# Covering a Greasy Patch Ringed by Arginines: Worked Problems on VapC

The target is Ribonuclease VapC from Verrucomicrobiota, and the chain shown may be one domain of it. The site poses a mixed chemical problem. Apolar residues (Val3, Ile107, Ile112, Pro124, Pro127) want to be covered by greasy side chains, yet polar Asn4, Gln83, Gln87 and Gln125 lie among them, and Arg30, Arg90 and Arg128 bring positive charge. A binder must bury the first group without stranding the others.

Target sequence: MAVNVALDTNAYSEFMRGESTRVQIVRSARRIFLPLIVLGELQAGFVAGNRESDNSANLQRFLNSARVSVLLPDEQTTHHYAQIHLQLRRQGLAIPTNDLWIAALTIQHGLILCTSDAHFKHIPQVPRC

The binder is a small helical protein of 78 residues. Helices 2 and 3 make most of its contacts, and helix 4 adds a few near Arg90.

Starting binder sequence: SKLKELKKIFKEMLKNAGNKEKFEKLNEEAVEILMSTPDEEELEKLLELFQKAMKIITEAYTRAAINKEYGSEEEESQ

Structures and outcomes here are all computed, not measured: "tighter" and "weaker" refer to predicted interface scores, and real binding is unknown. Each mutant is compared with the parent, the best design so far.

## The Pro124–Pro127 loop and the Gln87 edge

Q: The first parent is the starting design. Its Asn27, on helix 2, hydrogen-bonds to the backbone of target Pro124 and packs against Pro127. Ile66, on helix 3, covers Gln83, Leu86 and Gln87, while its backbone hydrogen-bonds to Arg90. What does Asn27→Leu/Ile66→Gly do?

A: The mutant is predicted to bind more weakly, so the parent stays. Leu27 now packs on Gln125 and Pro127. Gly66 keeps only the backbone hydrogen bond to Arg90, although the binder's Tyr61 picks up Gln87. Losing the whole Ile66 side chain probably costs apolar cover, but the pair is not separated here.

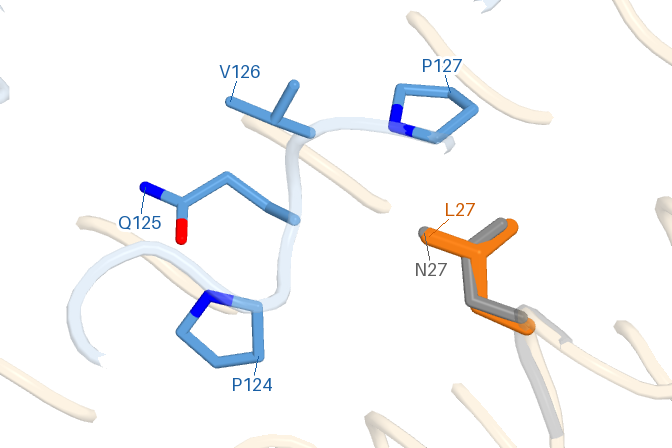
Close-up of Asn27→Leu near target Pro124, Gln125, Val126 and Pro127, with the old side chain gray, the new one orange and target residues blue. Here and below, any dashes link polar atoms that lie close in one sampled model; a bond that most other predictions lack is treated as absent in the text.

Q: Asn27→Leu appears again on the same parent, now with Thr58→Ala. Thr58 sits on helix 3 and packs on target Gln125. Does the new partner change the result?

A: This mutant comes out ahead in the prediction and becomes the parent, carrying Leu27 and Ala58 forward. Leu27 makes the same contacts as before, Ala58 reaches both Ile107 and Gln125, and the binder's Gln51 gains Gly110. Some contacts go, including the Lys20 hydrogen bond to His122. A plausible reading is that greasy Leu27 suits the proline-lined surface, but the share owed to each mutation is unknown.

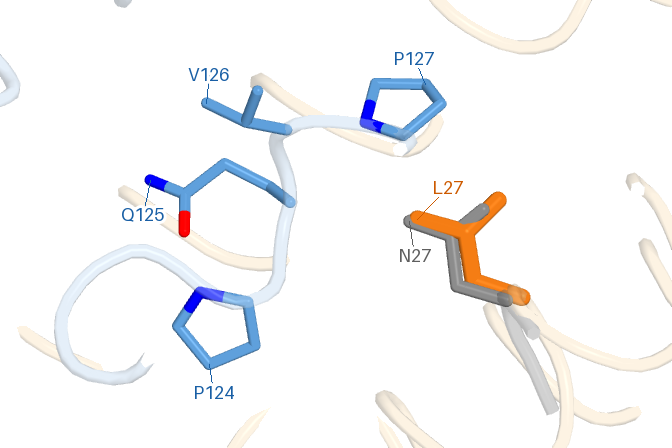
Close-up of Asn27→Leu, this time from the mutant with Thr58→Ala, beside target Pro124, Gln125, Val126 and Pro127.

## The middle of helix 3

Q: Ala58 now packs on target Ile107 and Gln125, and Lys55, one turn earlier, only grazes Ile107 and Gln108. What follows from Lys55→Met/Ala58→Leu, which makes both positions greasier?

A: Far weaker binding is predicted, and the parent is kept. The model finds no reliable placement for this mutant, so there are no new contacts to interpret. Leucine is much bulkier than alanine, and crowding at 58 is one possible cause.

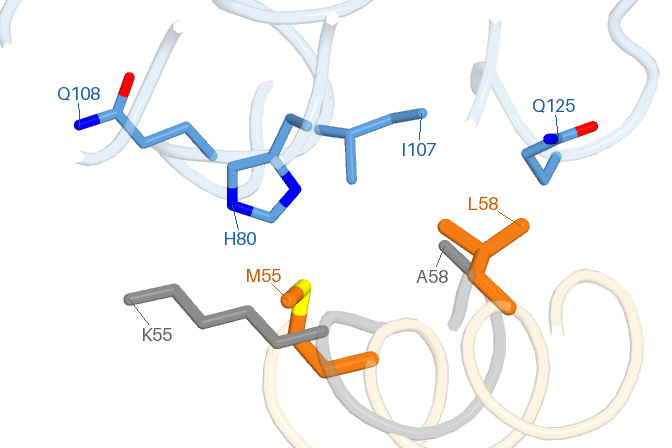
Close-up of Ala58→Leu and Lys55→Met, the mutant laid onto the parent's pose, with target His80, Ile107, Gln108 and Gln125.

Q: Tyr61, on helix 3, packs on target Pro124 and Gln125. Glu44, near the start of that helix, lightly touches Arg30. How does Glu44→Thr/Tyr61→Gln fare?

A: It falls far behind the parent in the prediction and is dropped. The binder shifts on the target: Gln61 only brushes Gln91 and Pro124, Thr44 has no lasting contact, and Lys20, Phe23 and Leu27 each lose a contact in the proline loop. Glutamine lacks the broad aromatic face of tyrosine, which likely matters beside Pro124.

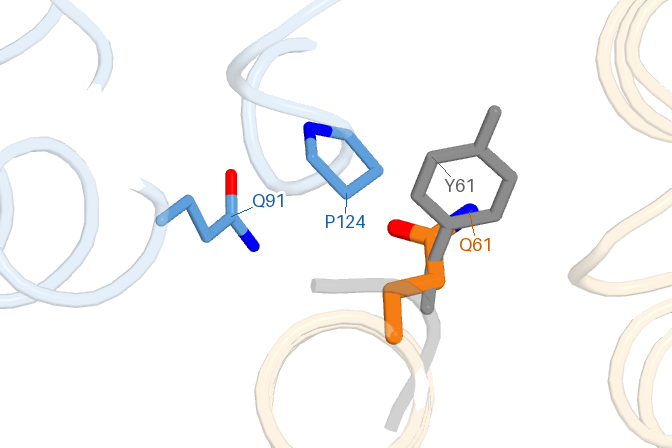
Close-up of Tyr61→Gln, the old binder laid onto the new pose, with target Gln91 and Pro124.

## Helix 2 and the Ile112–Pro127 surface

Q: In the parent, Leu27 packs on target Gln125 and Pro127, and Thr37, in the loop after helix 2, pairs backbone to backbone with Met1. What happens with Leu27→Gln/Thr37→Ser?

A: The prediction puts this mutant behind, and the parent stands. Gln27 hydrogen-bonds to the backbone of Pro124 and still packs on Pro127, but no longer covers Gln125; Ser37 just grazes Met1. The new hydrogen bond may not repay the lost greasy surface, though the loop change could also contribute.

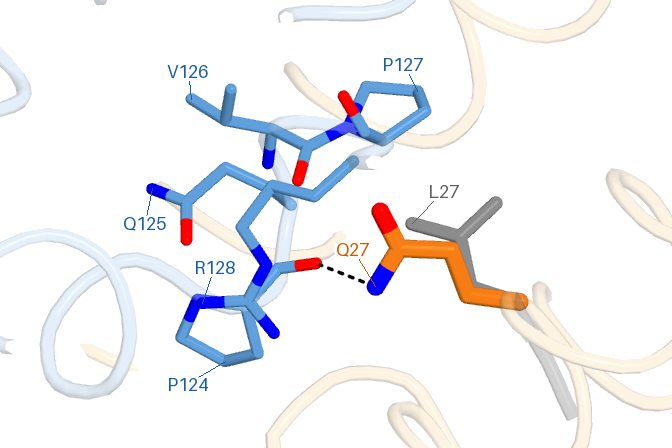
Close-up of Leu27→Gln with target Pro124, Gln125, Val126, Pro127 and Arg128.

Q: Val31, on helix 2, packs on target Ile112. Leu34, a turn later, shares a backbone hydrogen bond with Met1. Can Val31→Pro/Leu34→Ile hold this side of the interface?

A: Predicted binding is far weaker, so neither mutation is kept. Pro31 and Ile34 both lose steady contact with the target, and Phe50 lets go of Pro127. A new hydrogen bond from Gln51 to Asn4 does not offset this. Lost apolar cover is the likely theme, with the blame unassigned between the two.

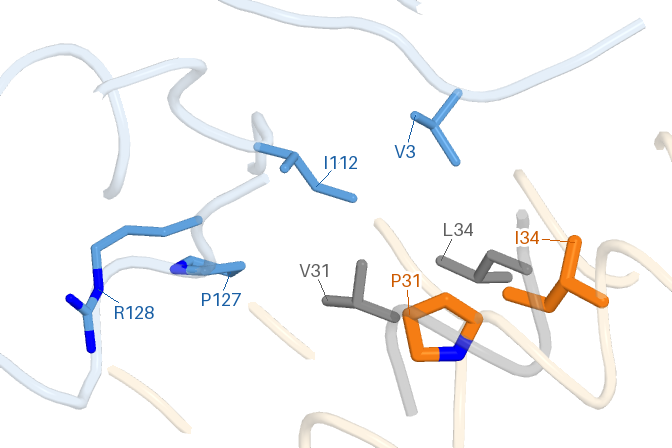
Close-up of Val31→Pro and Leu34→Ile with target Val3, Ile112, Pro127 and Arg128.

Q: Phe50, on helix 3, packs on target Ile112 and Pro127. Glu59, farther along, has no steady contact. What does Phe50→Leu/Glu59→Met do?

A: The mutant comes out far behind, leaving the parent in place. Leu50 makes no steady contact, while Met59 packs on His80 and Met54 turns to Pro127. Leucine is smaller than phenylalanine and has no ring, so it probably leaves the Ile112–Pro127 surface poorly filled.

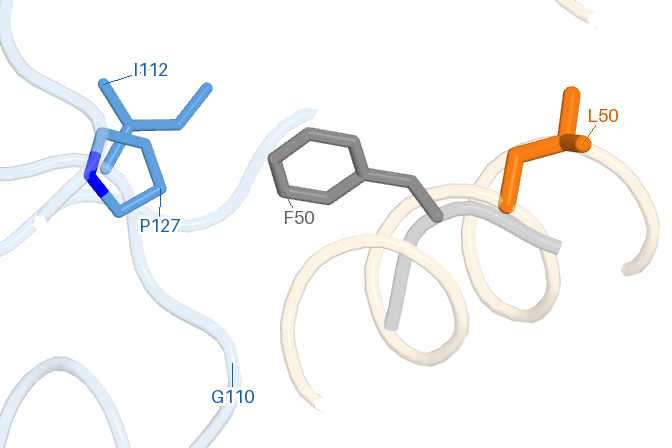
Close-up of Phe50→Leu with target Gly110, Ile112 and Pro127.

## From Gln87 to Arg128

Q: Phe23, on helix 2, packs on target Pro124 and Gln125, and Ala65, on helix 3, packs on Gln87. What is the effect of Phe23→Met/Ala65→Gly?

A: Weaker binding is predicted, and the parent remains. Met23 keeps Pro124 but drops Gln125, and Gly65 only skims Gln87, Arg90 and Gln91. Tyr61 and Thr62 both gain contacts with Gln87, evidently not enough to compensate. Both mutations trim side-chain surface, so either could be responsible.

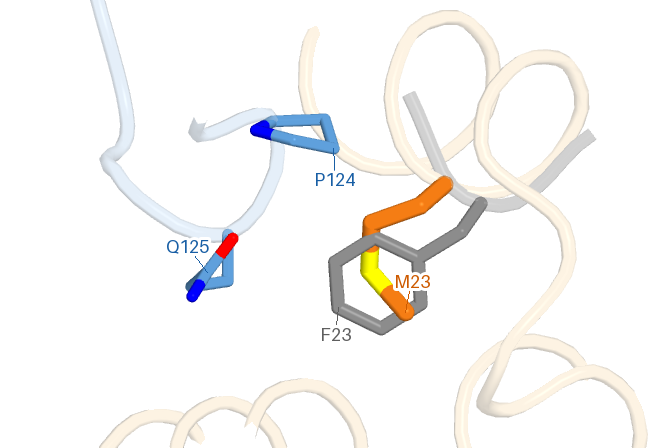
Close-up of Phe23→Met with target Pro124 and Gln125.

Q: Glu24, on helix 2, packs on target Pro124 and forms a salt bridge with Arg128. Leu34 still pairs through its backbone with Met1. How does Glu24→Ser/Leu34→Tyr compare?

A: It is behind in the prediction, and the parent carries on. Ser24 loses the salt bridge and scarcely meets Pro124. Tyr34 packs on Val3 and Ile112, but its backbone bond to Met1 is gone, and Leu47 leaves Val3. With gains and losses on both sides, the contacts do not settle which mutation hurts.

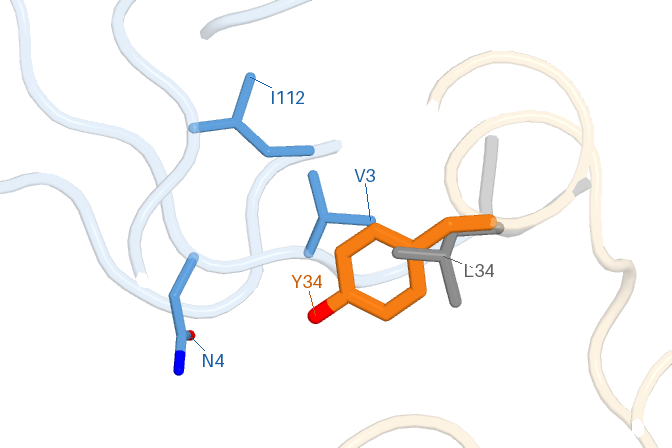
Close-up of Leu34→Tyr with target Val3, Asn4 and Ile112.

Q: Glu24 is changed again, this time to a large aromatic, together with Leu43, a helix 3 residue that packs on target Met1 and Ala2. Where does Glu24→Tyr/Leu43→Trp land?

A: Roughly level with the parent, by prediction, so it is not adopted. Tyr24 packs on Pro124 and Arg128 and hydrogen-bonds to Arg128; Trp43 trades Met1 for Arg30 while holding Ala2. Tyrosine's polar hydroxyl may partly stand in for the lost charge pairing, though a gain at one position could hide a loss at the other.

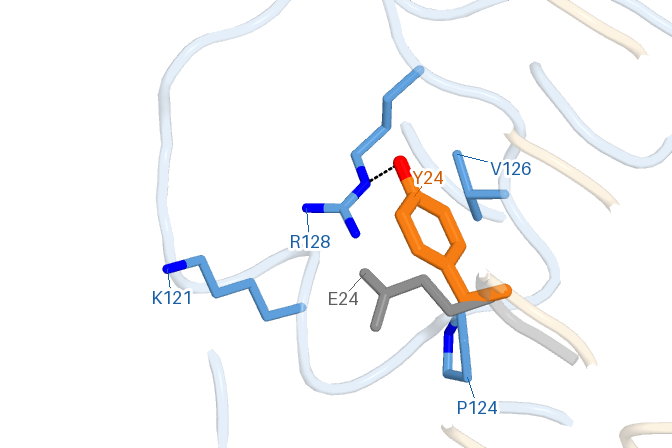
Close-up of Glu24→Tyr with target Lys121, Pro124, Val126 and Arg128.

## Asn4, Gly110 and Ile107

Q: Leu47, on helix 3, packs on target Val3, next to polar Asn4. Lys55 still only grazes Ile107 and Gln108. What comes of Leu47→Gln/Lys55→Pro?

A: This mutant is predicted to bind more tightly and becomes the new parent, with Gln47 and Pro55 added to Leu27 and Ala58. Gln47 keeps Val3, adds Asn4 and hydrogen-bonds to the backbone of Asn4; Pro55 packs on Gly110. The Glu24–Arg128 salt bridge disappears. A side chain that is polar at its end plausibly suits the Asn4 edge, but Pro55 may share the credit.

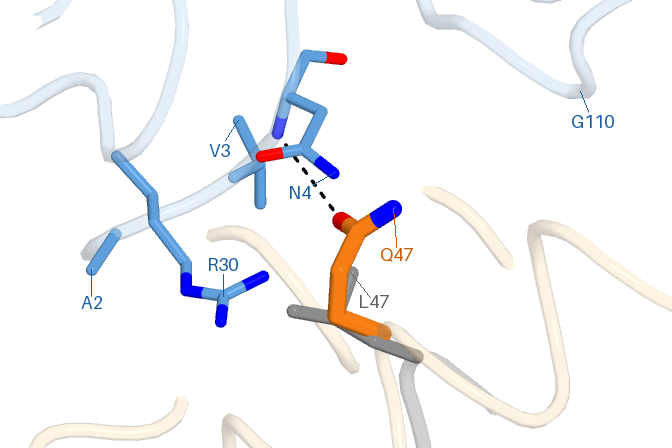
Close-up of Leu47→Gln with target Ala2, Val3, Asn4, Arg30 and Gly110.

Q: In the new parent, Ala58 packs on target Ile107 and Gln125, and Arg63, on the same helix, brushes Gln83. What does Ala58→Lys/Arg63→Lys bring?

A: A far weaker prediction, again without a dependable pose, and the parent is retained. Arg63→Lys keeps the positive charge, whereas Ala58→Lys puts a long, charged chain where a small one sat. Position 58 is therefore the likelier source of trouble, though not a proven one.

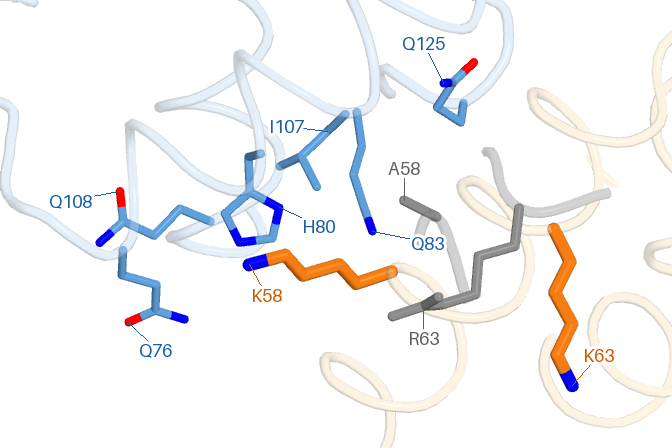
Close-up of Ala58→Lys and Arg63→Lys, the mutant laid onto the parent's pose, with target Gln76, His80, Gln83, Ile107, Gln108 and Gln125.

Q: Gln51, on helix 3, hydrogen-bonds to target Asn4 and packs on Gly110; Ile33, on helix 2, makes no steady contact. What changes with Ile33→Leu/Gln51→Lys?

A: Very little: predicted binding is about the same, and the parent holds. Lys51 merely skims His109 and Gly110, and Pro55 lets go of Gly110. Meanwhile Phe50 reaches Gly110, Met54 reaches Pro127 and Thr62 hydrogen-bonds to Gln87. These gains may balance the losses.

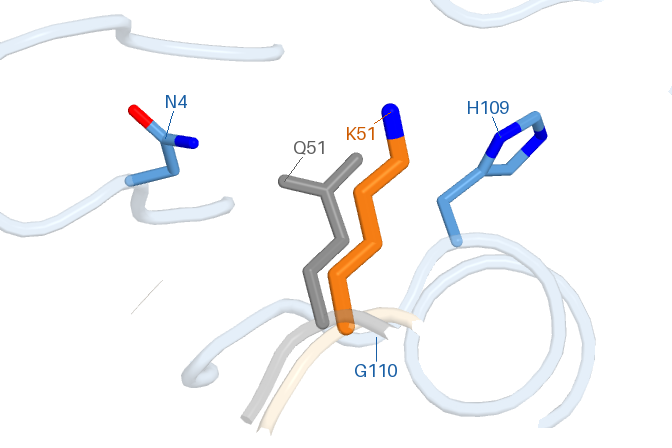
Close-up of Gln51→Lys with target Asn4, His109 and Gly110.

## The arginine rim

Q: Glu24 now packs on target Pro124 without its earlier salt bridge, and Tyr70, on helix 4, packs on Arg90. How does Glu24→Pro/Tyr70→Trp do?

A: It matches the parent closely in the prediction and is not carried forward. Pro24 still packs on Pro124 and Trp70 on Arg90, while Lys20 loses Pro124. Trp70 retains an aromatic surface against Arg90, which fits a result so near to even.

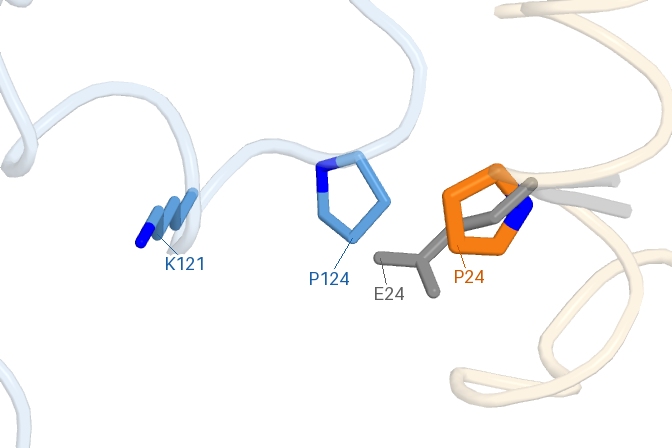
Close-up of Glu24→Pro with target Lys121 and Pro124.

Q: Glu44 in this parent forms a salt bridge with target Arg30, and Gly71, on helix 4, has no steady contact. What does Glu44→Tyr/Gly71→Gln change?

A: The prediction barely moves, and the parent stays. Tyr44 packs on Arg30 in place of the salt bridge, and Gln71 remains free of the target. An aromatic ring can stack against arginine, so packing may stand in for charge here.

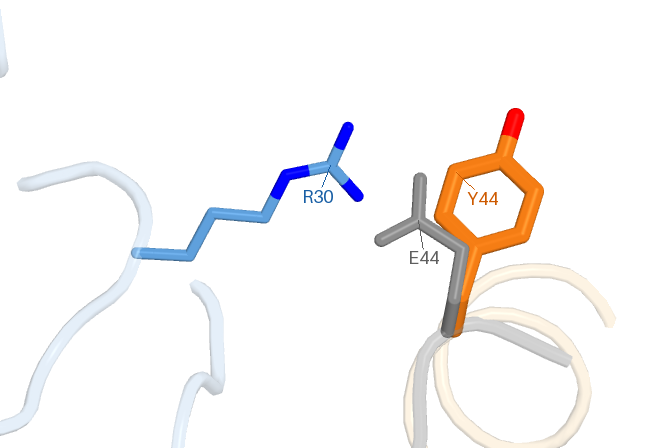
Close-up of Glu44→Tyr with target Arg30.

## Phe50 and its neighbours

Q: Phe50 packs on target Ile112 and Pro127, and Ala58 on Ile107 and Gln125. What if both change, as Phe50→Gln/Ala58→Leu?

A: Far weaker binding is predicted, no trustworthy pose emerges, and the parent is kept. Glutamine puts a polar group where a greasy ring was, and leucine adds bulk at 58. Either could do the damage.

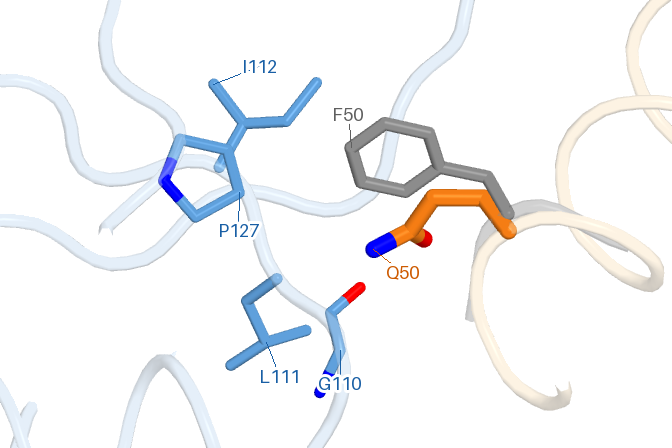
Close-up of Phe50→Gln, the mutant laid onto the parent's pose, with target Gly110, Leu111, Ile112 and Pro127.

Q: Phe50 is next replaced by an acid, alongside a trim of Glu24, which packs on target Pro124. How does Glu24→Ala/Phe50→Asp fare?

A: It drops far behind in the prediction, once more without a reliable pose, and the parent continues. Position 24 has accepted Tyr and Pro in mutants level with their parents, so suspicion falls on Asp50, a small charged group facing apolar Ile112 and Pro127.

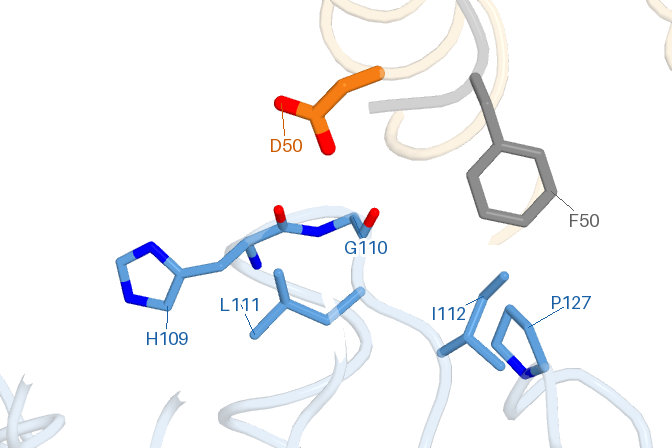
Close-up of Phe50→Asp, the mutant laid onto the parent's pose, with target His109, Gly110, Leu111, Ile112 and Pro127.

Q: A gentler change at 50 comes with a larger aromatic at 61, where Tyr61 packs on target Pro124 and Gln125. Does Phe50→Met/Tyr61→Trp keep pace?

A: No; it is predicted to bind more weakly, and the parent is unchanged. Met50 packs on Gly110 and Pro127 but leaves Ile112. Trp61 keeps both of tyrosine's contacts and adds a hydrogen bond to Gln125. The visible loss is at 50, which hints that methionine replaces the ring imperfectly.

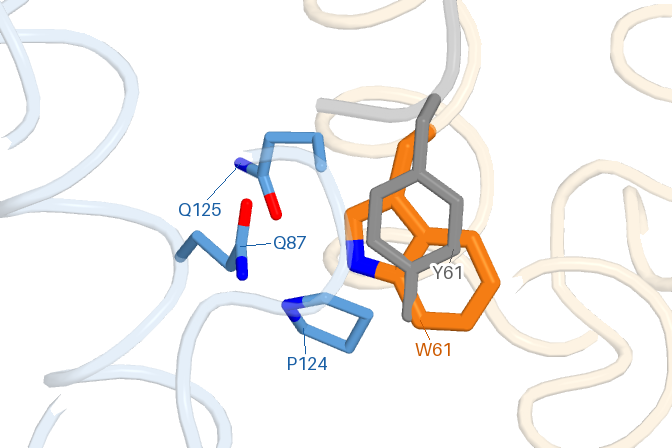
Close-up of Tyr61→Trp with target Gln87, Pro124 and Gln125.

Q: Leu43 packs on target Met1 and Ala2, while Met54, on helix 3, lightly touches Gly110, Gln125 and Pro127. What does Leu43→Met/Met54→Leu yield?

A: Predicted binding is about equal, so the parent stays. Met43 makes the same contacts as Leu43, and Leu54 packs on Gly110 and Pro127, while Pro55 gives up Gly110. All four side chains involved are apolar and similar in size, which fits the small effect.

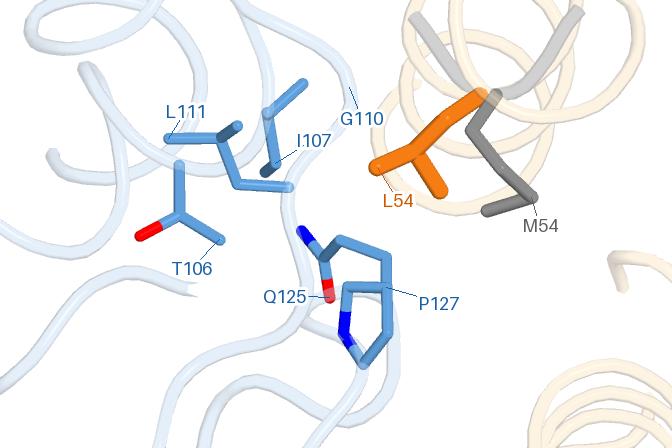
Close-up of Met54→Leu with target Thr106, Ile107, Gly110, Leu111, Gln125 and Pro127.

## The whole interface

The best design overall is the parent that has stood since Leu47→Gln/Lys55→Pro. It differs from the start by Asn27→Leu, Thr58→Ala, Leu47→Gln and Lys55→Pro, and it is predicted to bind far more tightly than the starting design.

Final binder sequence: SKLKELKKIFKEMLKNAGNKEKFEKLLEEAVEILMSTPDEEELEKLQELFQKAMPIIAEAYTRAAINKEYGSEEEESQ

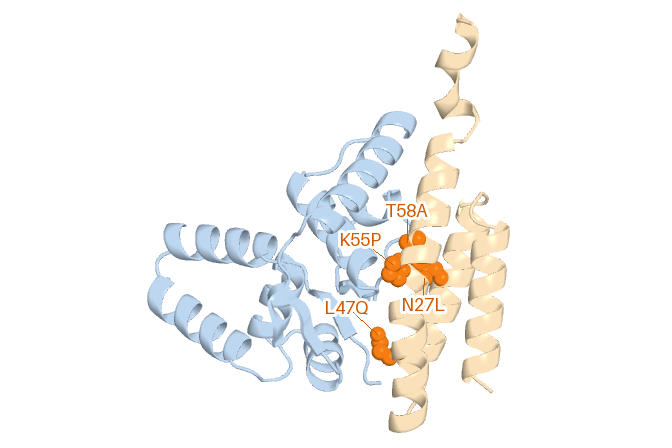
The whole final complex, target pale blue and binder pale orange, with the side chains that differ from the start shown as orange spheres.

## What this target wants from a binder

The predictions favor a greasy core with a polar edge. Phe50 is the clearest anchor: Leu, Gln, Asp and Met there all appear in mutants that fall behind, though always with a second mutation. A large aromatic ring against Ile112 and Pro127 is the safest choice. Tyr61 plays a similar part at Pro124 and Gln125; its loss to Gln goes with a large drop, while Trp keeps the contacts but is untested alone.

Position 58 should stay small. Ala is part of an improved mutant, and each mutant with Leu or Lys there does far worse. Position 27 seems to prefer Leu over Gln, and Val31 and Leu34 are best left apolar and unchanged, with the same caution about paired mutations. Ile66, Phe23 and Ala65 also look worth keeping.

At the Asn4 edge, Gln47 offers both packing and a hydrogen bond. The arginine rim is more forgiving: Glu or Tyr at 44 and Tyr or Trp at 70 give similar predictions, and position 24 tolerates Tyr or Pro. What to avoid, on this evidence, is polarity or charge at 50, bulk at 58, and trading apolar cover on helix 2 for a single new hydrogen bond.